User: Which surface of holo-[acyl-carrier-protein] synthase from Exiguobacterium sibiricum does this 77-residue minibinder cover?

Target: MIFGIGLDLVELEQIRQTLERQPRIVKRVLTAEEQNRFYTLSDKRQLEYLAGRFAAKEAFVKAFGTGIGADVSWLDLEVLNEASGRPVMTGPFEGTIHLSITHSDHYAAAQVLLEKRSSDVSTNLDRN

Starting binder: DDEAESVQKKLDRLAEQAKKLKDRYRRSGDPDGFREIVLKIIDAQRELRKFLVDRYPGVDASAFEAELDELERLVRQ

Folding the sequences together gives this model.
């Protein structure tokens, strides 16, 4: 079952200006583990990373159907990379979170598809 | 049934989203290489369309396809 779909598009320059005015945005948007990765990056890569995670988390909220701060906070969502480099989101959704992030020199975009599993009760539950 | 109807509503919303992106491109043009990110969004949206139609073959994605085609035509002119 497709629960929701969200897309978000952000300008890197808007993120840069926000970061300059309010550097605490990093702690407000990124989890501790995301911050660990963020601070290993060059300035250019830091901006792309923050914009991409911001877009990904906004896309999740749009797909989930509530705003940030109602039932879902920024820090309830975490986007880490698999060994392949593919980004994977975890968050307060019981099902599959499909995420894609793309960017250009001046923009980042992210798409989230939330899929609830159909019944997935295994035969192991029948034995218990 | 109810799942296909729910997916149909999401396809209709995706078509409206593509139309809004088209309107934004018409107003702004290509500031800072906006065309490049829009082309990447179109590619991602076509993959999403394929995923939904493959899983729910009874849905009608024609409006969504048409809006993506119009958007691509606009950004490639």

Reply: Two binder helices lie across the target's beta strands, covering a hydrophobic stretch that includes Ile2, Ile5, Leu9, Ala109 and Leu113. All structures and outcomes here are computed predictions, with nothing measured experimentally. Every swap is in the binder, and every residue it touches is the target's. Each mutant is built on and compared with the reference, the best design so far.

User: What is your verdict on Arg13 to Phe, Ile41 to Val and Phe51 to His? Arg13, in helix 1, has no lasting contact. In helix 2, Ile41 touches target Leu9 and Ala109, and Phe51 touches Leu113.

Reply: Unfavourable; predicted binding falls sharply. The binder cannot be placed reliably, so contacts offer no explanation, though reduced hydrophobic surface at 41 and 51 may contribute.

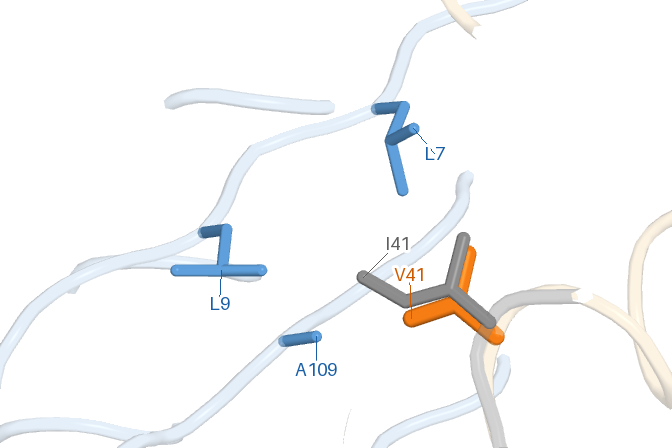
Ile41 to Val near target Leu7, Leu9 and Ala109, with the old side chain gray, the new orange and the target blue. These views use one predicted model apiece and draw its polar contacts as dashes; the text counts only contacts that most of the models share.

User: Briefly, what is the expected effect of Leu14 to Ile and Phe51 to Tyr? Leu14, in helix 1, rests against target Ile5, and Phe51 against Leu113.

Reply: They are expected to enhance binding, and this mutant becomes the reference. Ile14 keeps Ile5, while Tyr51 keeps Leu113, reaches His98 and hydrogen-bonds to Glu115. Binder Tyr56 gains a hydrogen bond and Gln45 loses one. A ring bearing a hydroxyl plausibly suits this partly polar patch, though neither swap is isolated.

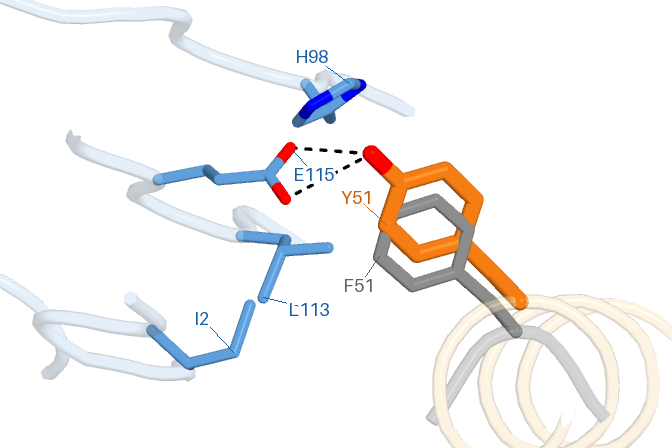
Phe51 to Tyr beside target His98, Leu113 and Glu115.

User: Evaluate Lys10 to Leu with Tyr56 to Lys: better, worse or equivalent? Lys10, in helix 1, lies along target Ile2 through Ile5. Tyr56, in a loop, touches Ile2 and hydrogen-bonds to the Met1 backbone.

Reply: A far worse predicted binder, with no dependable placement. Both swaps alter the cover over target Ile2, which may loosen that end.

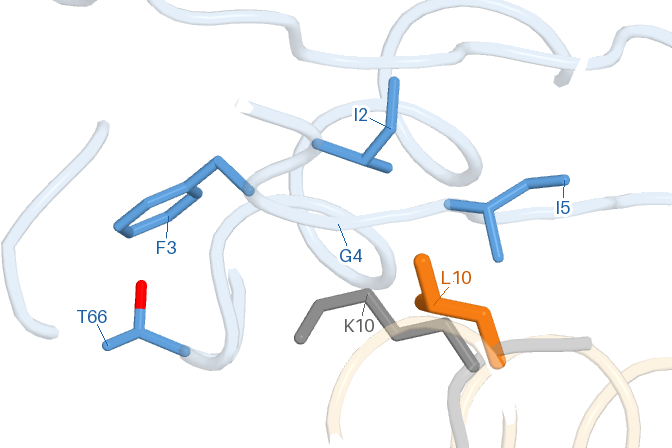
Lys10 to Leu near target Ile2, Phe3, Gly4 and Ile5.

User: How would you judge Asp32 to Ser and Glu36 to His? Loop residue Asp32 touches target His106, and Glu36, in helix 2, touches Ser104.

Reply: Unfavourable; modelled binding drops steeply. Ser32 still meets His106, but His36 has no stable partner. Removing two negative charges may matter, though the contacts hardly explain so large a loss.

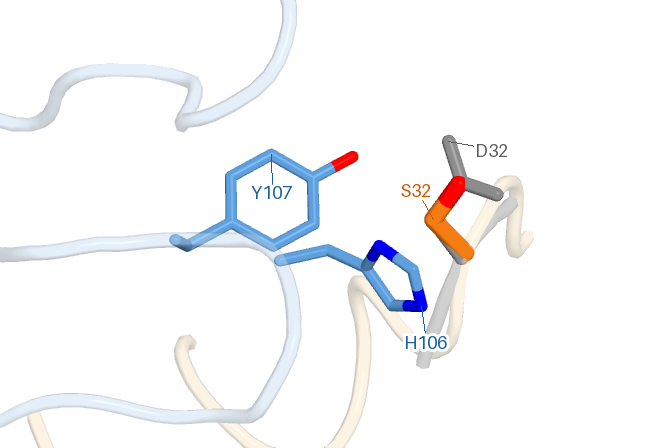
Asp32 to Ser beside target His106 and Tyr107.

User: What should I expect from Gln45 to Thr, Leu48 to Trp and Tyr56 to Trp? In helix 2, Gln45 grazes target Leu7 and Gln111, and Leu48 touches Ile5, Gln111 and Leu113. Tyr56 holds Met1 and Ile2.

Reply: They are expected to diminish binding greatly. Thr45 hydrogen-bonds to Gln111 and Trp48 adds His98 and Val112, but Trp56 lacks the Met1 bond and binder Tyr51 leaves Leu113. The bulky Trp48 may crowd its neighbour aside.

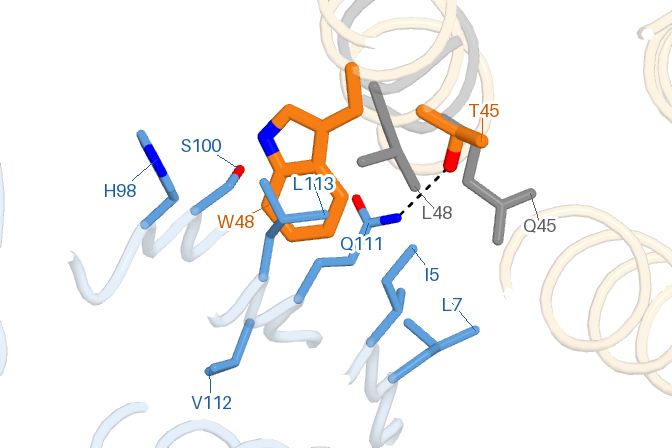
Leu48 to Trp and Gln45 to Thr near target His98, Gln111 and Leu113.

User: Is Lys10 to Phe with Arg13 to Ile better, worse or equivalent? Lys10 spans target Ile2 through Ile5; Arg13 has no regular partner.

Reply: A much worse binder, by prediction. Phe10 retains only Ile5, Ile13 stays unengaged, and contacts to Ser104 and Gln111 are lost elsewhere. A rigid ring probably follows this strand poorly.

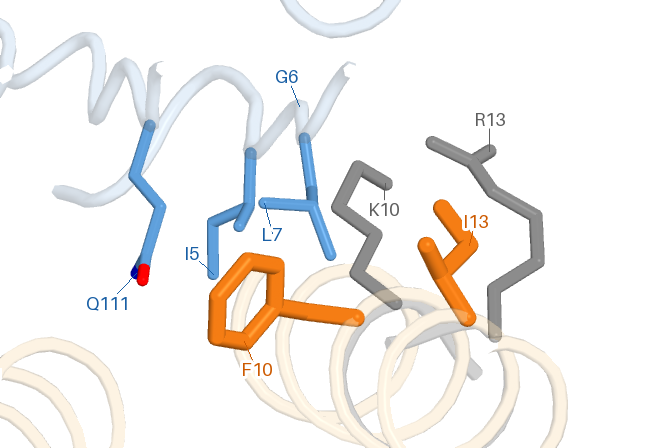
Lys10 to Phe and Arg13 to Ile near target Ile5 and Leu7, with the old binder overlaid on the new pose.

User: What is your verdict on Lys10 to Val, Arg13 to Lys and, in helix 2, Glu47 to Lys? Only Lys10 consistently touches the target, along Ile2 through Ile5.

Reply: Neutral; predicted binding is about flat. Val10 keeps Ile2, Gly4 and Ile5, Lys13 reaches Ile5, and Lys47 stays free. The strand seems to remain adequately covered.

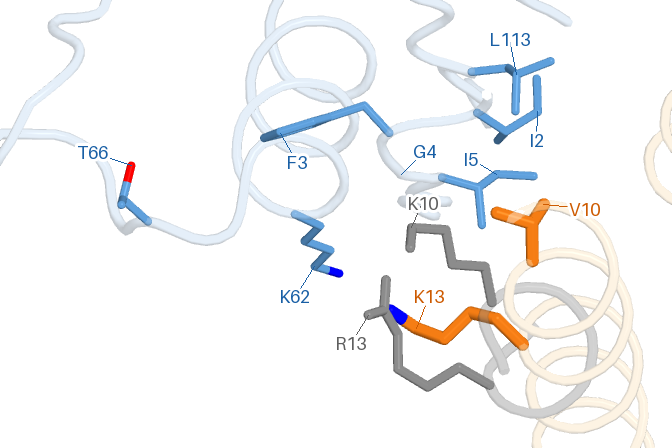
Lys10 to Val and Arg13 to Lys along target Ile2 through Ile5.

User: What effect is expected from Asp2 to Pro and Leu48 to Thr? Asp2, early in helix 1, has no lasting contact; Leu48 meets target Ile5, Gln111 and Leu113.

Reply: Essentially no effect on binding is expected. Pro2 remains unengaged, and Thr48 hydrogen-bonds to Gln111, perhaps offsetting the lost hydrophobic contact.

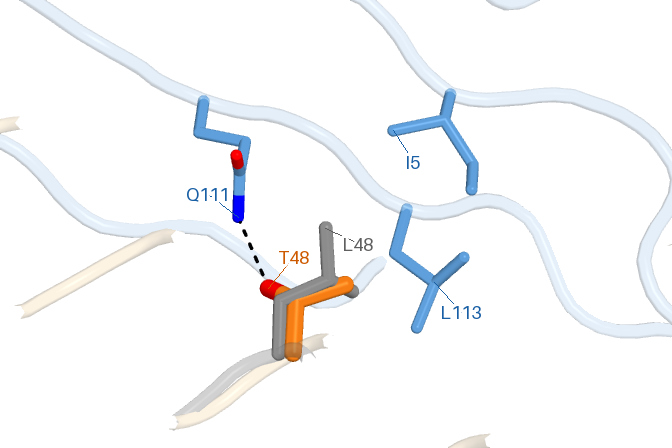
Leu48 to Thr near target Ile5, Gln111 and Leu113.

User: Evaluate Lys10 to Val with Asp32 to Glu. Lys10 follows target Ile2 through Ile5, and Asp32 touches His106.

Reply: A worse predicted binder. Val10 keeps Ile2 and Ile5, Glu32 leaves His106, and binder Pro31 loses its backbone hydrogen bond to Tyr107. Since Val10 is tolerated in another combination, the longer acid may be unsettling the loop.

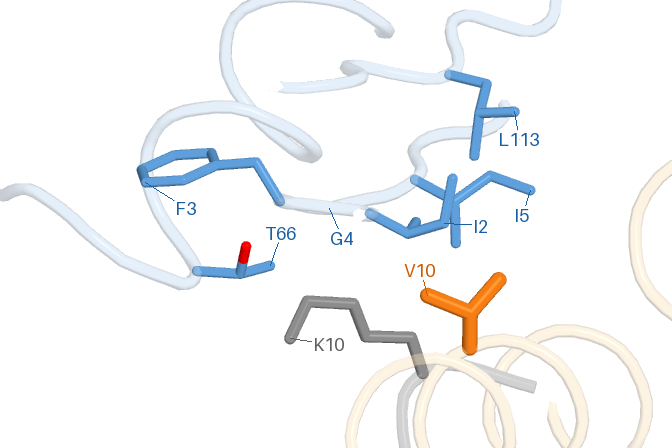
Lys10 to Val beside target Ile2 through Ile5.

User: How would you judge Ala44 to Ile, Gln45 to Leu and Arg55 to Lys, all in helix 2? Ala44 makes a backbone hydrogen bond to target Gln111, Gln45 grazes Leu7 and Gln111, and Arg55 forms a salt bridge with Glu115.

Reply: Favourable; predicted binding goes up, making this the reference. Ile44 settles against Ser100, Thr102 and Gln111, Leu45 remains peripheral, and Lys55 keeps the bridge. Ile44 may fill space that alanine leaves empty, although the swaps come together. The gain comes despite lost contacts at binder Pro31 and Asp32, and binder Glu36 approaching the like-charged target Asp105.

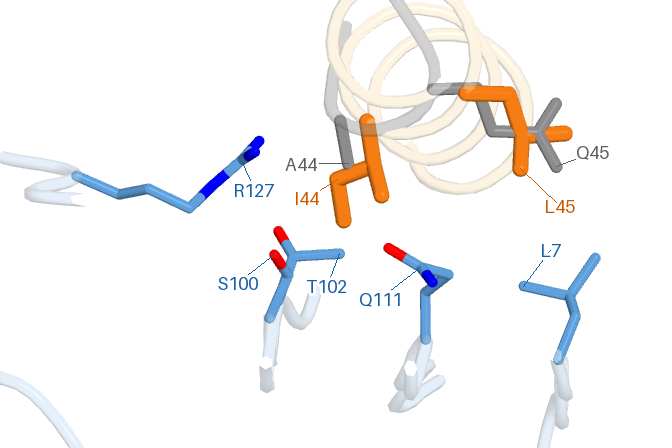
Ala44 to Ile and Gln45 to Leu near target Leu7, Ser100, Thr102 and Gln111.

User: What should I expect from Gln17 to Leu, Gly33 to Glu and Leu48 to Thr? Gln17, in helix 1, touches target Leu7, loop residue Gly33 skims Ser104 and Tyr107, and Leu48 meets Gln111 and Leu113.

Reply: Binding is expected to stay about the same. Leu17 keeps Leu7, Glu33 hydrogen-bonds to His106, and Thr48 to Gln111. Binder Lys10 loses Ile5 and Leu52 loses Leu113, so gains and losses may cancel.

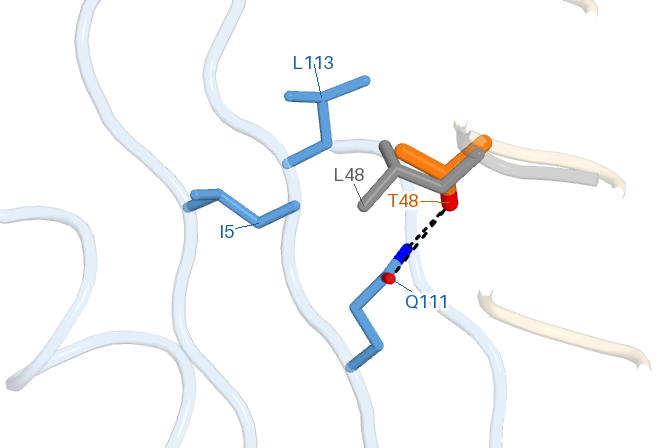
Leu48 to Thr beside target Ile5, Gln111 and Leu113.

User: Better, worse or equivalent: Asp30 to Thr, Phe34 to Lys and Ile37 to Thr? Loop residue Asp30 brushes target His106. In helix 2, Phe34 and Ile37 both touch Leu9 and Tyr107, and Ile37 also reaches Thr102, His103, Ser104 and Ala109.

Reply: A far worse binder in the prediction, with no trustworthy bound structure. Polar side chains probably cover this largely hydrophobic patch poorly, since burying them means stripping away water.

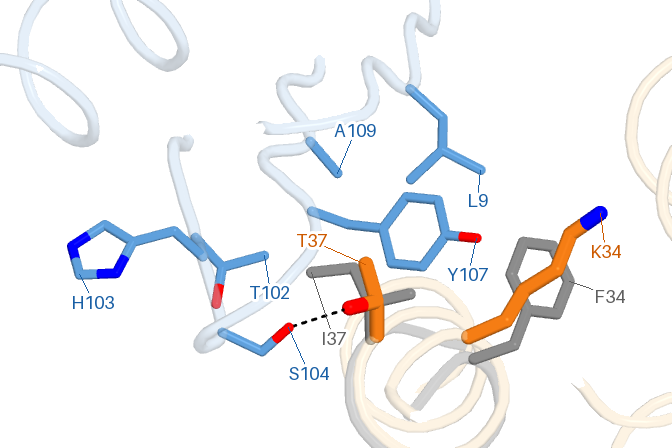
Ile37 to Thr and Phe34 to Lys near target Leu9, Tyr107 and Ala109.

User: What is your verdict on Ile37 to Leu and Ile41 to Val? Ile37 occupies that same patch, and Ile41 touches target Leu7 and Ala109.

Reply: Neutral; computed binding hardly moves. Leu37 keeps Leu9, His103, Tyr107 and Ala109, Val41 keeps Leu7, and the contacts of binder Pro31 and Asp32 return. Modest reshaping seems acceptable when both side chains stay aliphatic.

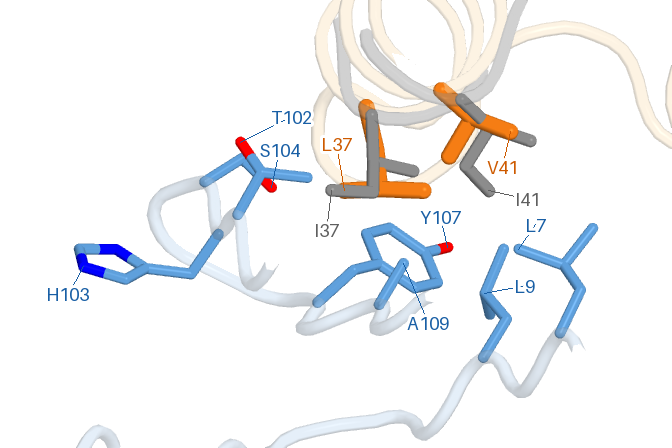
Ile37 to Leu and Ile41 to Val near target Leu7, Leu9, Tyr107 and Ala109.

User: What is the expected effect of Arg13 to Gln, Ile41 to Phe and Ile44 to Tyr? Arg13 has no stable partner, Ile41 touches target Leu7 and Ala109, and Ile44 touches Ser100, Thr102 and Gln111.

Reply: They are expected to diminish binding severely, and no reliable arrangement emerges. Two aromatic rings may be too large for the gap between helix and strands.

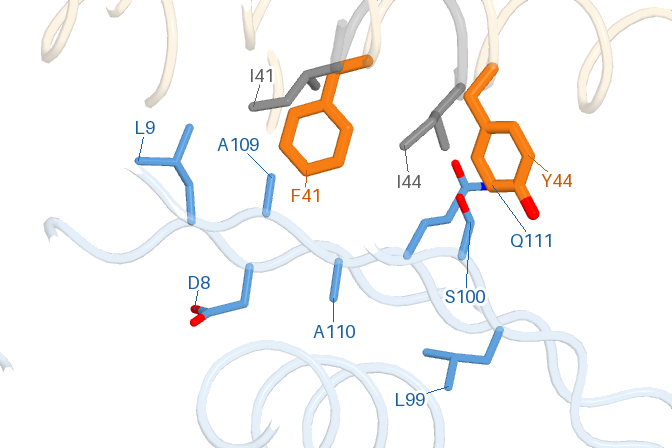
Ile41 to Phe and Ile44 to Tyr near target Leu9, Ser100, Ala109 and Gln111.

User: Evaluate Arg24 to Lys, Lys40 to Arg and Tyr56 to Asn. Arg24, in helix 1, forms a salt bridge with target Glu11. Lys40, in helix 2, touches Thr102 and hydrogen-bonds to the His103 backbone. Tyr56 holds Met1 and Ile2.

Reply: A much worse predicted binder. Lys24 trades the bridge for a hydrogen bond to the Leu9 backbone, Arg40 bonds to Thr102, and Asn56 disengages, while binder Val7 also leaves Ile2. The new bonds apparently cannot replace the bridge and the hydrophobic cover.

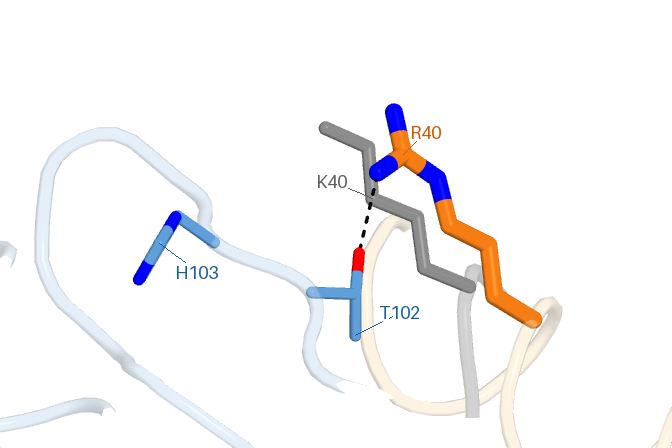
Lys40 to Arg beside target Thr102 and His103.

User: How would you judge Lys10 to Val, Glu47 to Lys and Val53 to Glu? Lys10 runs along target Ile2 through Ile5; the other two, in helix 2, make no lasting contact.

Reply: Neutral; modelled binding is roughly level. Val10 loses only Phe3, and Lys47 and Glu53 stay free. New hydrogen bonds from binder Glu3 and Ser6 to the target backbone may balance reduced packing by binder Leu48 and Leu52.

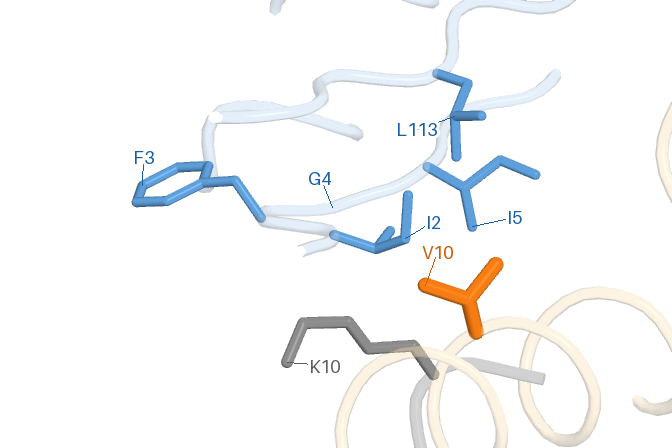
Lys10 to Val along target Ile2 through Ile5.

User: What should I expect from Ser28 to Val, Lys40 to Gly and Glu47 to Lys? Ser28, in helix 1, and Glu47 lack regular partners; Lys40 touches target Thr102 and bonds to the His103 backbone.

Reply: They are expected to enhance binding, so this becomes the reference. Gly40 only grazes Thr102, and Val28 and Lys47 stay unengaged. Binder Gln17 gains a hydrogen bond to the Leu7 backbone, Pro31 and Asp32 regain their contacts, and Glu36 no longer sits close to target Asp105. The binder may settle differently, but the swapped residues' own contacts do not explain the gain.

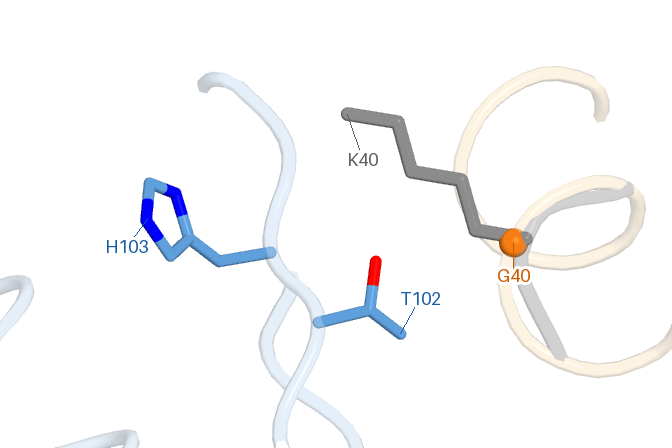
Lys40 to Gly beside target Thr102 and His103.

User: Which design is best overall?

Reply: This latest reference, predicted to bind far better than the start. It carries Leu14 to Ile, Ser28 to Val, Lys40 to Gly, Ala44 to Ile, Gln45 to Leu, Glu47 to Lys, Phe51 to Tyr and Arg55 to Lys.

Final binder: DDEAESVQKKLDRIAEQAKKLKDRYRRVGDPDGFREIVLGIIDILRKLRKYLVDKYPGVDASAFEAELDELERLVRQ

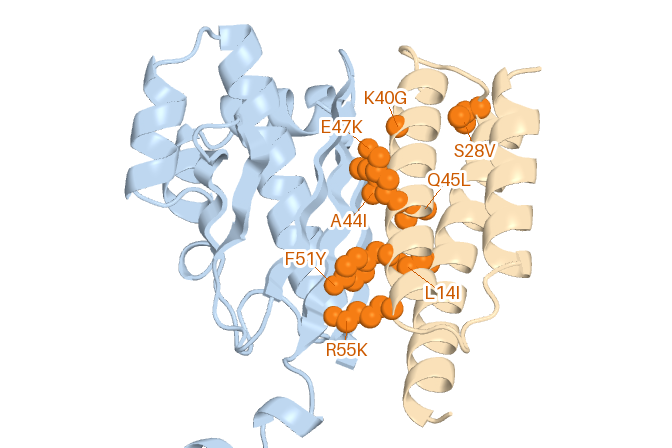
The final complex, with the target pale blue, the binder pale orange and side chains that differ from the start as orange spheres.

User: What does this target want from a binder?

Reply: The predictions favour aliphatic side chains at binder positions 14, 37, 41 and 44 against the strands, with Phe34 on target Tyr107. At one end they favour tyrosines at 51 and 56, which both pack and hydrogen-bond, and a positive charge at 55 facing target Glu115. At the other they favour keeping Arg24 opposite target Glu11, and Asp32 and Glu36 near target His106 and Ser104. Position 10 suits lysine and can tolerate valine, while 48 accepts leucine or threonine.

They disfavour aromatic bulk at 10, 41, 44 and 48, polar residues at 34 and 37, and replacing Tyr56 or Asp32. Because every mutant combines swaps, each of these preferences remains an inference.